# Nanobody design against a Symbiobacterium DUF3168 domain-containing protein

Target sequence: MEIAVRAHLINDPAVQALVDTRIYPDVLPQGVVYPAIRYHRIDTPRVYTKGGYAGLSRPRLQIDCYATTYVAVRNLAAAVRAAMERYPGPAVCENEQDGYEETPDPPVYVRTLEFRIWHRE

Starting nanobody, numbered sequentially along the chain: QVQLQESGGGLVQAGGSLRLSCAASGSTSNIYYSGWYRQAPGKQRELVAAINRGGYTYYANSVKGRFTISRDNAANTVYLQMNSLKPEDTAVYYCNVLVLEGSNYSYEYWGQGTQVTVSS

Predicted starting complex, target first:
């Protein structure tokens, strides 16, 4: 599931215009250029019927958008949300949260999106 | 540190095949994503195939059924087998890897690019 979502975002023209290929699983690379995206899977509930496992899961994916200005992070998050609305899974945005990380120099703005995705195994 | 060396590009007629190789050397024990990108003149870079540590793969719709990504862990090499090549596959192909060092540090490496040209 994650490998397909990353590819969907990388190949989306609006997202690529903002981050190029800078979309990373789990951990941002050292020396990363902003704006950039990190993602990780939070959980993967499986769907069961009375006949057993249905071959379907509903993973929850966290997508963290990073940029050095508020406007840039807002624009990146909007592009990601729009791209994910077109994800053929489908995907539903369940949460969006703002943040600000002072530890990097210069500090960065973060906007976190959480998606519930339908995944057929 | 990881160094990537790409090979296998060249000129081929439509319908032909090529196999690209991306050999990784250096501290390669923790590669957890490998991918092949391509870029034709005047176009955006496209991720065409990827493979993660668990062996799960991705293919772009434009190459699905024709291209196969694989990995030889003993050789630290990622391959892209390209069959039934079309003129629209003409591009510079780039190998990309993500390496995890410990739990806290990630590194990204790119190959130099290898030209693939498919004539009609």

Every structure and binding outcome here comes from prediction, not measurement.

## Step 1

Q: The binder's Tyr32 (CDR1) rests on target Pro25, Tyr58 (CDR2) on Ile3 and Ala7, and Leu98 (CDR3) on Tyr24 and Pro25, while Ser103 (CDR3) grazes Val27. Do Y32W, Y58S, L98W and S103T compromise recognition of the target?

A: Yes, predicted recognition is badly compromised, and no reliable pose emerges. The tryptophans may crowd target Pro25, and serine may leave the helix uncovered. The starting design remains the running best.

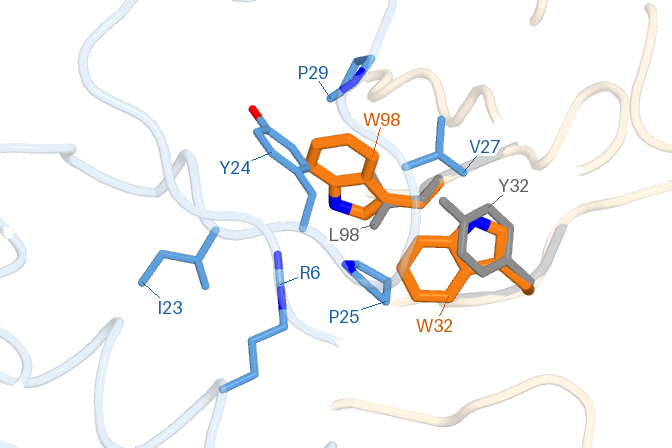
L98W and Y32W overlaid on the earlier pose near target Tyr24 and Pro25, with old side chains gray, new ones orange and target residues blue. These views use one predicted model apiece and draw its polar contacts as dashes; only those that persist from model to model count as bonds in the text.

## Step 2

Q: In CDR3, Leu98 covers target Tyr24 and Pro25, while Ser106 touches Val27 and makes a backbone-to-backbone hydrogen bond with Gln30. Rate L98I with S106F: helps, hurts, or neutral?

A: It hurts predicted binding severely, leaving the binder's placement uncertain. Isoleucine's earlier branching or phenylalanine's bulk could spoil a close fit. Neither is kept.

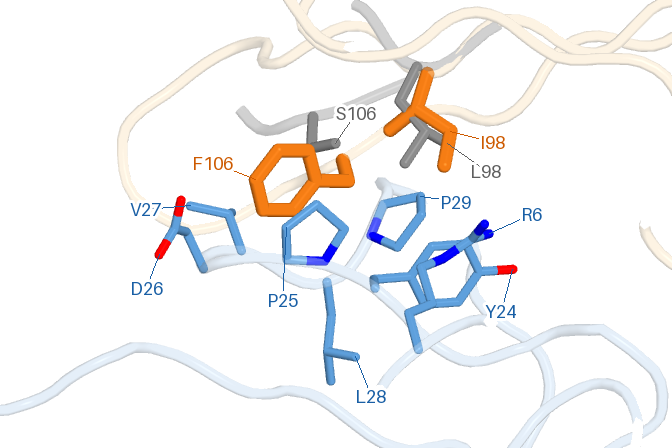
S106F and L98I overlaid on the earlier pose beside target Tyr24 through Pro29.

## Step 3

Q: Binder Tyr32 contacts target Pro25, Tyr33 contacts Ile3, and Tyr105 contacts Gln30. Binder Glu108 hydrogen-bonds to target Tyr24 and touches Pro29. Does the Y32V, Y33T, Y105F, E108G variant enhance binding?

A: No, predicted binding drops sharply, with no trustworthy complex. Losing the CDR1 rings and the glutamate probably removes too much contact surface. The variant is discarded.

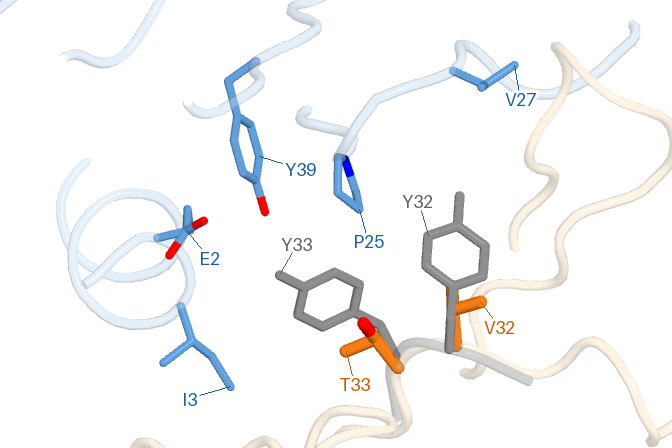
Y33T and Y32V overlaid on the earlier pose near target Ile3 and Pro25.

## Step 4

Q: Asn52 in CDR2 only brushes target Ile3, and binder Ser106 meets Val27 and the Gln30 backbone. Do N52V and S106N compromise recognition?

A: No, predicted recognition improves. Val52 settles against target Ile3, which binder Tyr33 leaves. Asn106 gives up the Gln30 bond but hydrogen-bonds to the target's Val27 backbone, and framework Gln44 gains a bond to the target's Pro13 backbone. Valine plausibly suits the hydrophobic isoleucine, and an amide the loop backbone, though their shares are unknown. This becomes the running best.

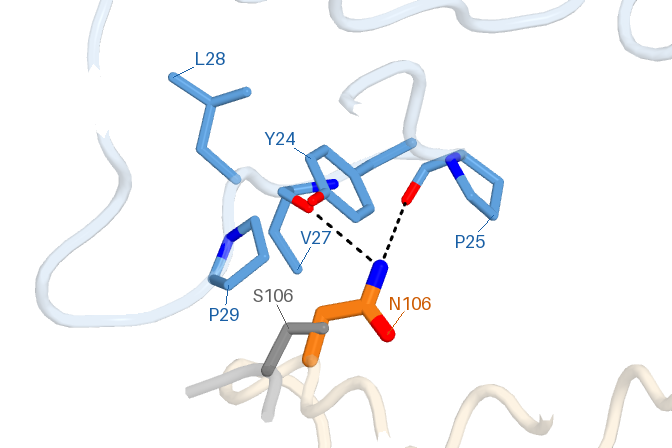
S106N beside target Pro25, Val27 and Pro29.

## Step 5

Q: Binder Tyr33 now hydrogen-bonds to target Arg6, Tyr58 covers Ile3 and Ala7, Asn106 bonds to the Val27 backbone, and Tyr107 skims Gln30. Rate Y33S, Y58E, N106E and Y107L together: helps, hurts, or neutral?

A: The set hurts greatly in the prediction, and no dependable pose is found. Glutamate is probably a poor partner for the nonpolar helix face, and it cannot donate asparagine's side-chain hydrogen bonds. The running best stands.

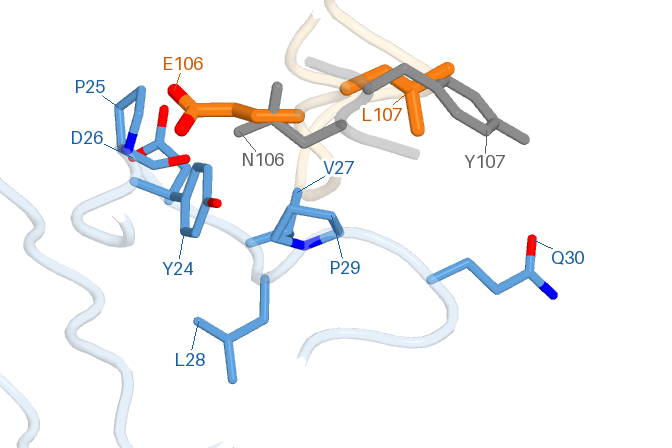
N106E and Y107L overlaid on the earlier pose along target Tyr24 through Gln30.

## Step 6

Q: Binder Tyr32 lies against target Pro25, and Tyr105 against Gln30. Does the Y32M, Y105F variant enhance binding?

A: No, it reduces predicted binding. Phe105 still meets target Gln30, but Met32 makes no lasting contact. Aromatic rings stack well on proline, so losing that ring is the likelier cause. Both replacements are dropped.

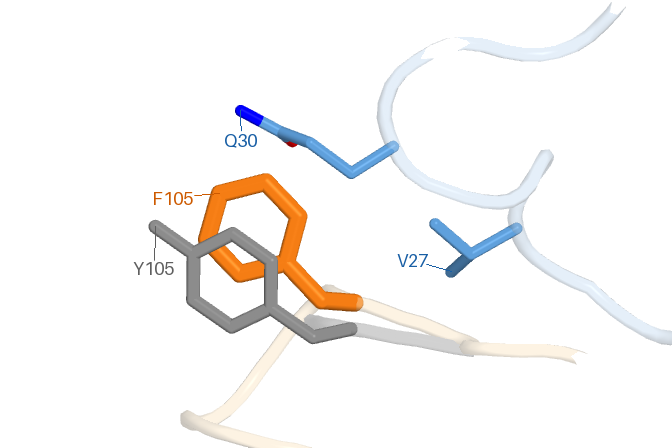
Y105F near target Val27 and Gln30.

## Step 7

Q: Neither Ser29 in CDR1 nor Leu100 in CDR3 touches the target consistently. Do S29D and L100R compromise recognition?

A: No, recognition is predicted to improve. Arg100 forms a salt bridge with target Asp26 and a hydrogen bond to the Pro25 backbone, while Asp29 makes no steady contact. The long, positive arginine probably explains the gain, although it is not tested alone. Both join the running best.

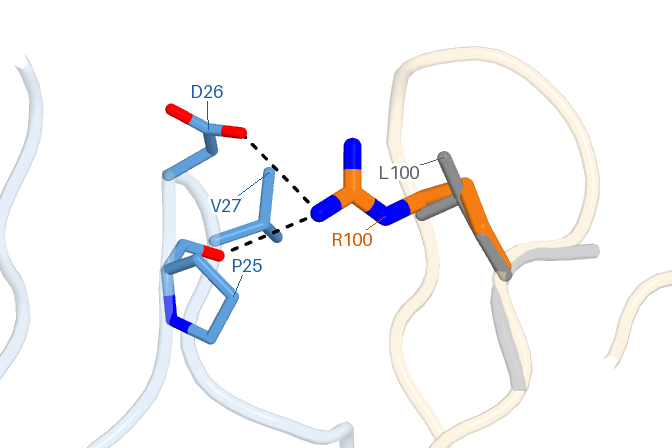
L100R beside target Pro25, Asp26 and Val27.

## Step 8

Q: Binder Tyr105 now only grazes target Val27 and Gln30, and Glu108 hydrogen-bonds to Tyr24. Rate Y105E with E108Q: helps, hurts, or neutral?

A: It hurts predicted binding. Glu105 scarcely reaches target Gln30, and Gln108 still touches Tyr24 but bonds to Thr21 instead. Binder Leu98 loses target Tyr24, while Tyr33, Tyr58 and Tyr107 pick up Ile3, Ala4 and Pro29 respectively. The weakened hold on Tyr24 may outweigh those additions. The pair is not kept.

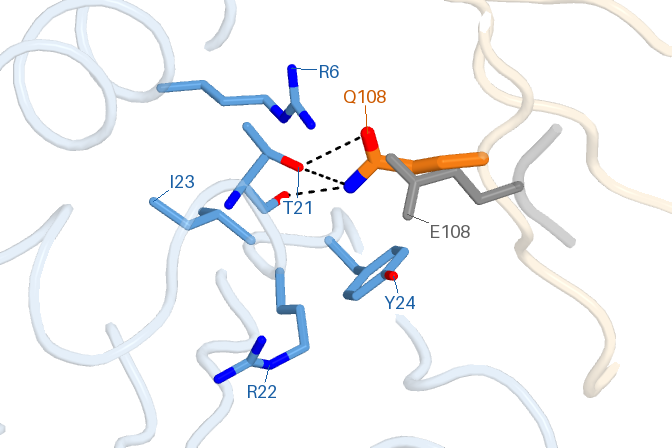
E108Q near target Thr21 and Tyr24.

## Step 9

Q: Binder Leu98 sits against target Tyr24, and Tyr105 lightly touches Val27 and Gln30. Does the L98A, Y105S variant enhance binding?

A: No, predicted binding falls steeply, and the binder cannot be placed reliably. Alanine may leave a gap beside the target's tyrosine ring, and serine offers the loop little surface. The running best is unchanged.

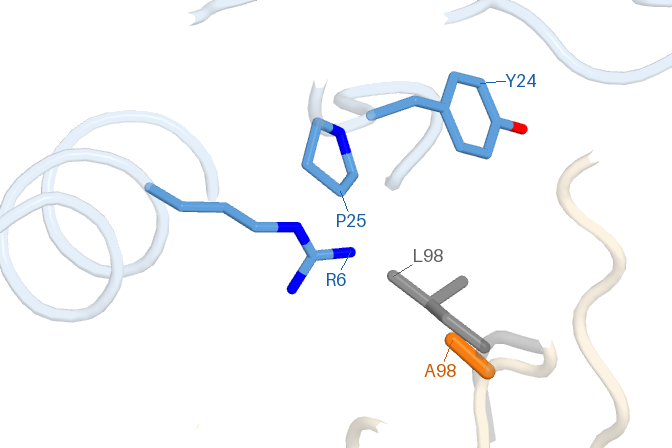
L98A near target Arg6, Tyr24 and Pro25.

## Step 10

Q: Thr57 in CDR2 brushes target Ile3, and binder Arg100 engages Asp26 and the Pro25 backbone. Do T57I and R100K compromise recognition?

A: Yes, predicted recognition is compromised. Ile57 remains marginal. Lys100 keeps the salt bridge, but both it and binder Asn106 lose their bonds to the target's Pro25 backbone. Charge alone seems insufficient: arginine's broad guanidinium group can serve neighbouring acceptors at once. Neither replacement is retained.

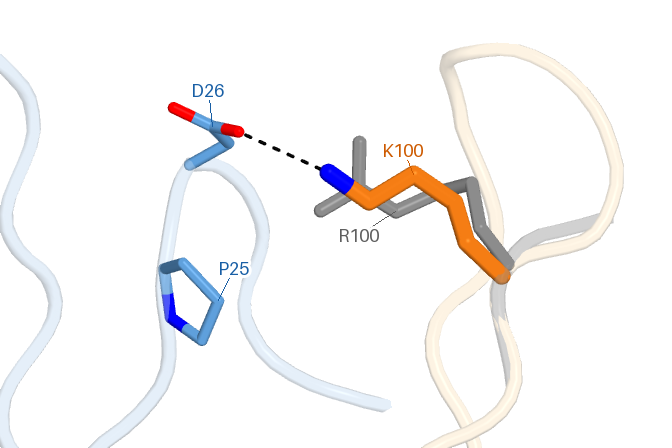
R100K beside target Pro25 and Asp26.

## Step 11

Q: Binder Tyr33 bonds to target Arg6 and Leu98 meets Tyr24, while Thr57 and Tyr107 skim Ile3 and Gln30 respectively. Rate Y33N, T57N, L98I and Y107N together: helps, hurts, or neutral?

A: The set hurts predicted binding heavily, yielding no credible pose. Changes at binder positions 33 and 98 are the likelier causes, since they disturb the firmer contacts. All are discarded.

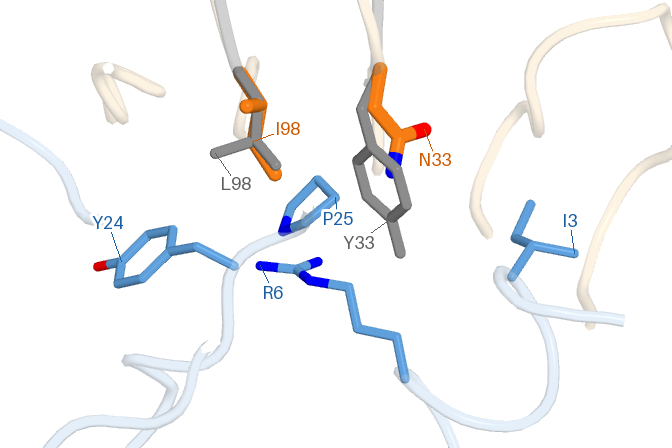
L98I and Y33N overlaid on the earlier pose near target Ile3, Arg6, Tyr24 and Pro25.

## Step 12

Q: Binder Tyr33 leans on and bonds to target Arg6, and Arg100 holds Asp26 and the Pro25 backbone. Does the Y33Q, R100P variant enhance binding?

A: No, it greatly reduces predicted binding, and the pose becomes uncertain. Glutamine lacks the ring, while proline cannot form the salt bridge and may distort CDR3. The running best stays.

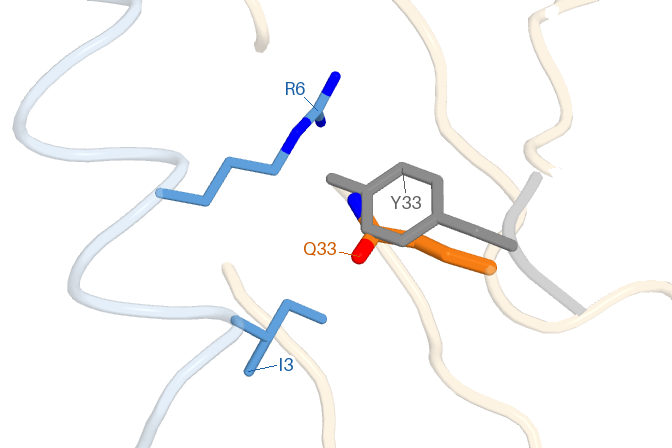
Y33Q near target Ile3 and Arg6.

## Step 13

Q: Binder Arg100 pairs with target Asp26 and bonds to Pro25, while Asn106 bonds to the Pro25 and Val27 backbones and touches Pro29. Do the reversions R100L and N106S compromise recognition?

A: Yes, recognition is predicted to suffer. Leu100 only grazes target Val27, and Ser106 resumes its Val27 contact and Gln30 backbone bond. Framework Tyr37 regains a bond to target Arg6, but this apparently cannot offset the lost polar contacts. The reversions are dropped.

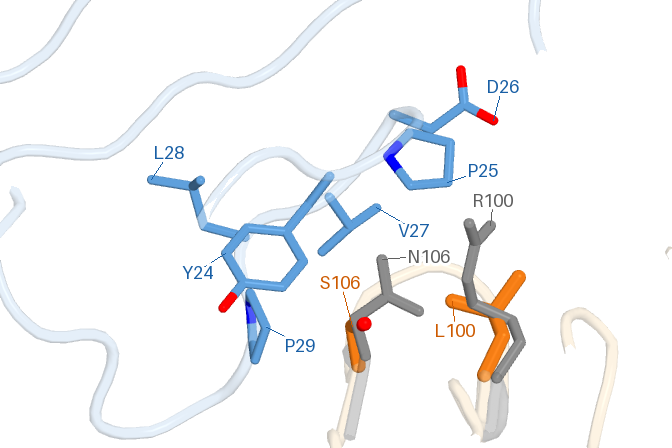
N106S and R100L along target Tyr24 through Pro29.

## Step 14

Q: Binder Tyr32 rests on target Pro25 and Tyr33 bonds to Arg6, while Tyr56 (CDR2) and Tyr107 just reach Ile3 and Gln30 respectively. Rate Y32F, Y33F, Y56S and Y107E together: helps, hurts, or neutral?

A: The set helps predicted binding. Phe32 stays on target Pro25, and Phe33 trades Arg6 for Ile3. Ser56 remains peripheral, and Glu107 has no steady contact. The CDR1 rings seem to matter more than their hydroxyls, but no single replacement can take the credit. This is the new running best.

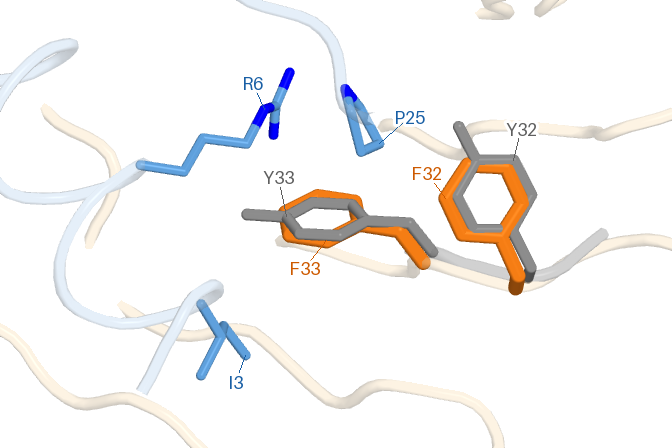
Y33F and Y32F near target Ile3, Arg6 and Pro25.

## Step 15

Q: Binder Thr57 skims target Ile3, Arg100 holds Asp26 and Pro25, Asn106 bonds to the Pro25 and Val27 backbones, and Glu108 bonds to Tyr24. Does the T57A, R100L, N106S, E108D variant enhance binding?

A: No, predicted binding is far weaker. Ala57, Leu100 and Asp108 make only glancing contacts. Ser106 bonds to the target's Val27 backbone but not Pro25, and Phe33 adds contact with target Arg6. Losing the salt bridge probably costs much, and aspartate appears too short to bond to Tyr24. None is kept.

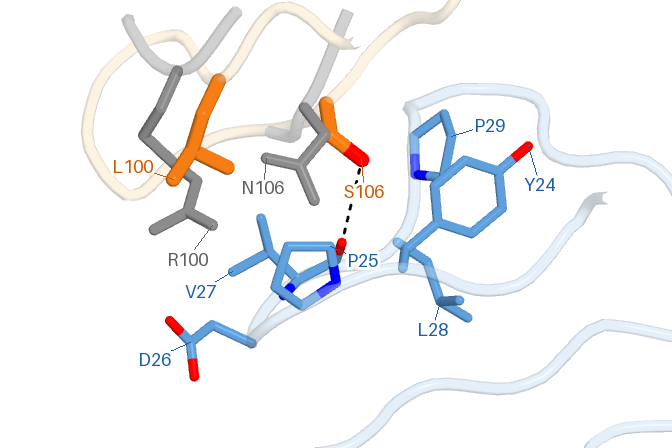
N106S and R100L near target Pro25, Asp26 and Val27.

## Step 16

Q: Binder Tyr105 now lies against target Pro29 and Gln30, and Glu108 bonds to Tyr24. Do Y105M and E108Y compromise recognition?

A: Yes, predicted recognition is severely compromised, and the binder adopts a different pose. Met105 has no stable contact, while Tyr108 bonds to target Asp12 and the Ala14 backbone and touches Pro13 and Arg86. A bulky ring may not fit the glutamate's old site. The running best holds.

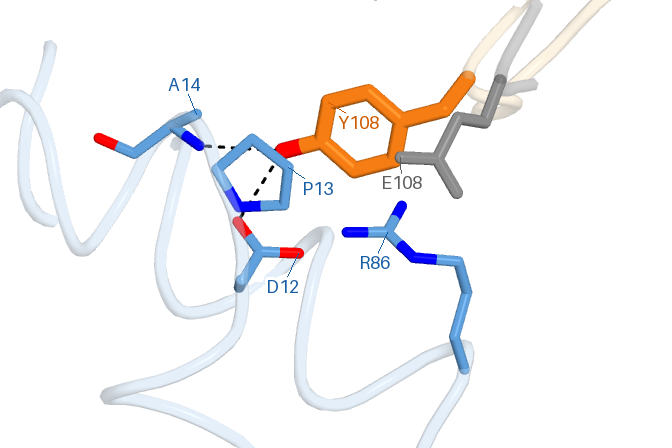
E108Y near target Asp12, Pro13, Ala14 and Arg86, with the old binder overlaid on the new pose.

## Step 17

Q: With the step 14 replacements in place, binder Arg100 still holds target Asp26 and Pro25, and Asn106 the Pro25 and Val27 backbones. Rate R100L with N106S here: helps, hurts, or neutral?

A: It hurts predicted binding drastically, and no convincing pose remains. The same pair cost less in step 13, so this design may depend more on these polar contacts, though the structures do not show why. The pair is discarded.

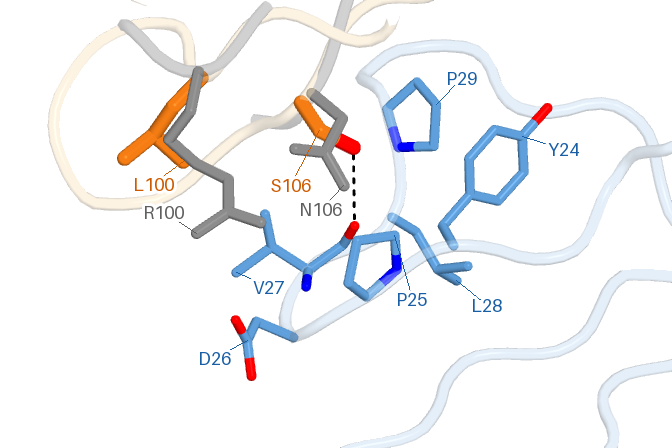
N106S and R100L beside target Tyr24 through Pro29.

## What this target wants

The overall best comes from step 14 and is predicted, with a confident interface, to bind far better than the start. It carries S29D, Y32F, Y33F, N52V, Y56S, L100R, S106N and Y107E.

Final sequence: QVQLQESGGGLVQAGGSLRLSCAASGSTDNIFFSGWYRQAPGKQRELVAAIVRGGSTYYANSVKGRFTISRDNAANTVYLQMNSLKPEDTAVYYCNVLVREGSNYNEEYWGQGTQVTVSS

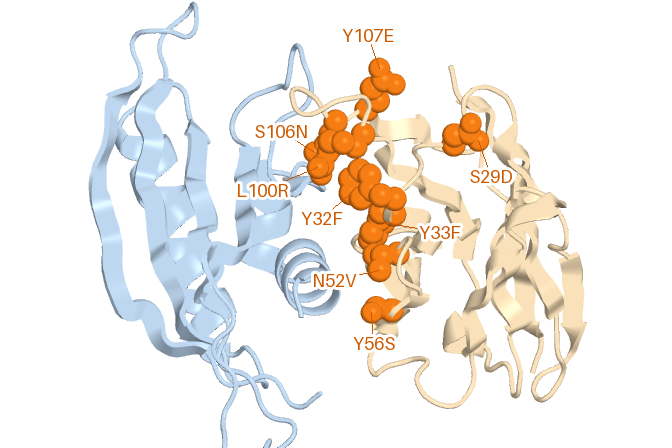
The final complex, with the target pale blue, the binder pale orange and side chains that differ from the start as orange spheres.

The predictions favor nonpolar cover for the target's Ile3, Ala4 and Ala7, supplied by binder Phe33, Ala50, Val52 and Tyr58. Framework Tyr37, Gln44, Arg45, Leu47 and Trp110 extend the interface across target Ile10, Asn11, Pro13, Gln16 and Thr21, but are never varied.

Along the target's strand and following loop, they favor a phenylalanine or tyrosine ring at binder position 32 for Pro25, Leu98 and Glu108 for Tyr24, and Tyr105 for Pro29 and Gln30. Binder Arg100 supplies charge for target Asp26 and, with Asn106, hydrogen bonds to the nearby backbone.

They disfavor non-aromatic residues at binder positions 32, 33 and 58, tryptophan at 32, and every tested substitute for Leu98, Arg100, Tyr105, Asn106 or Glu108. Because replacements always come in groups, each of these preferences is an inference.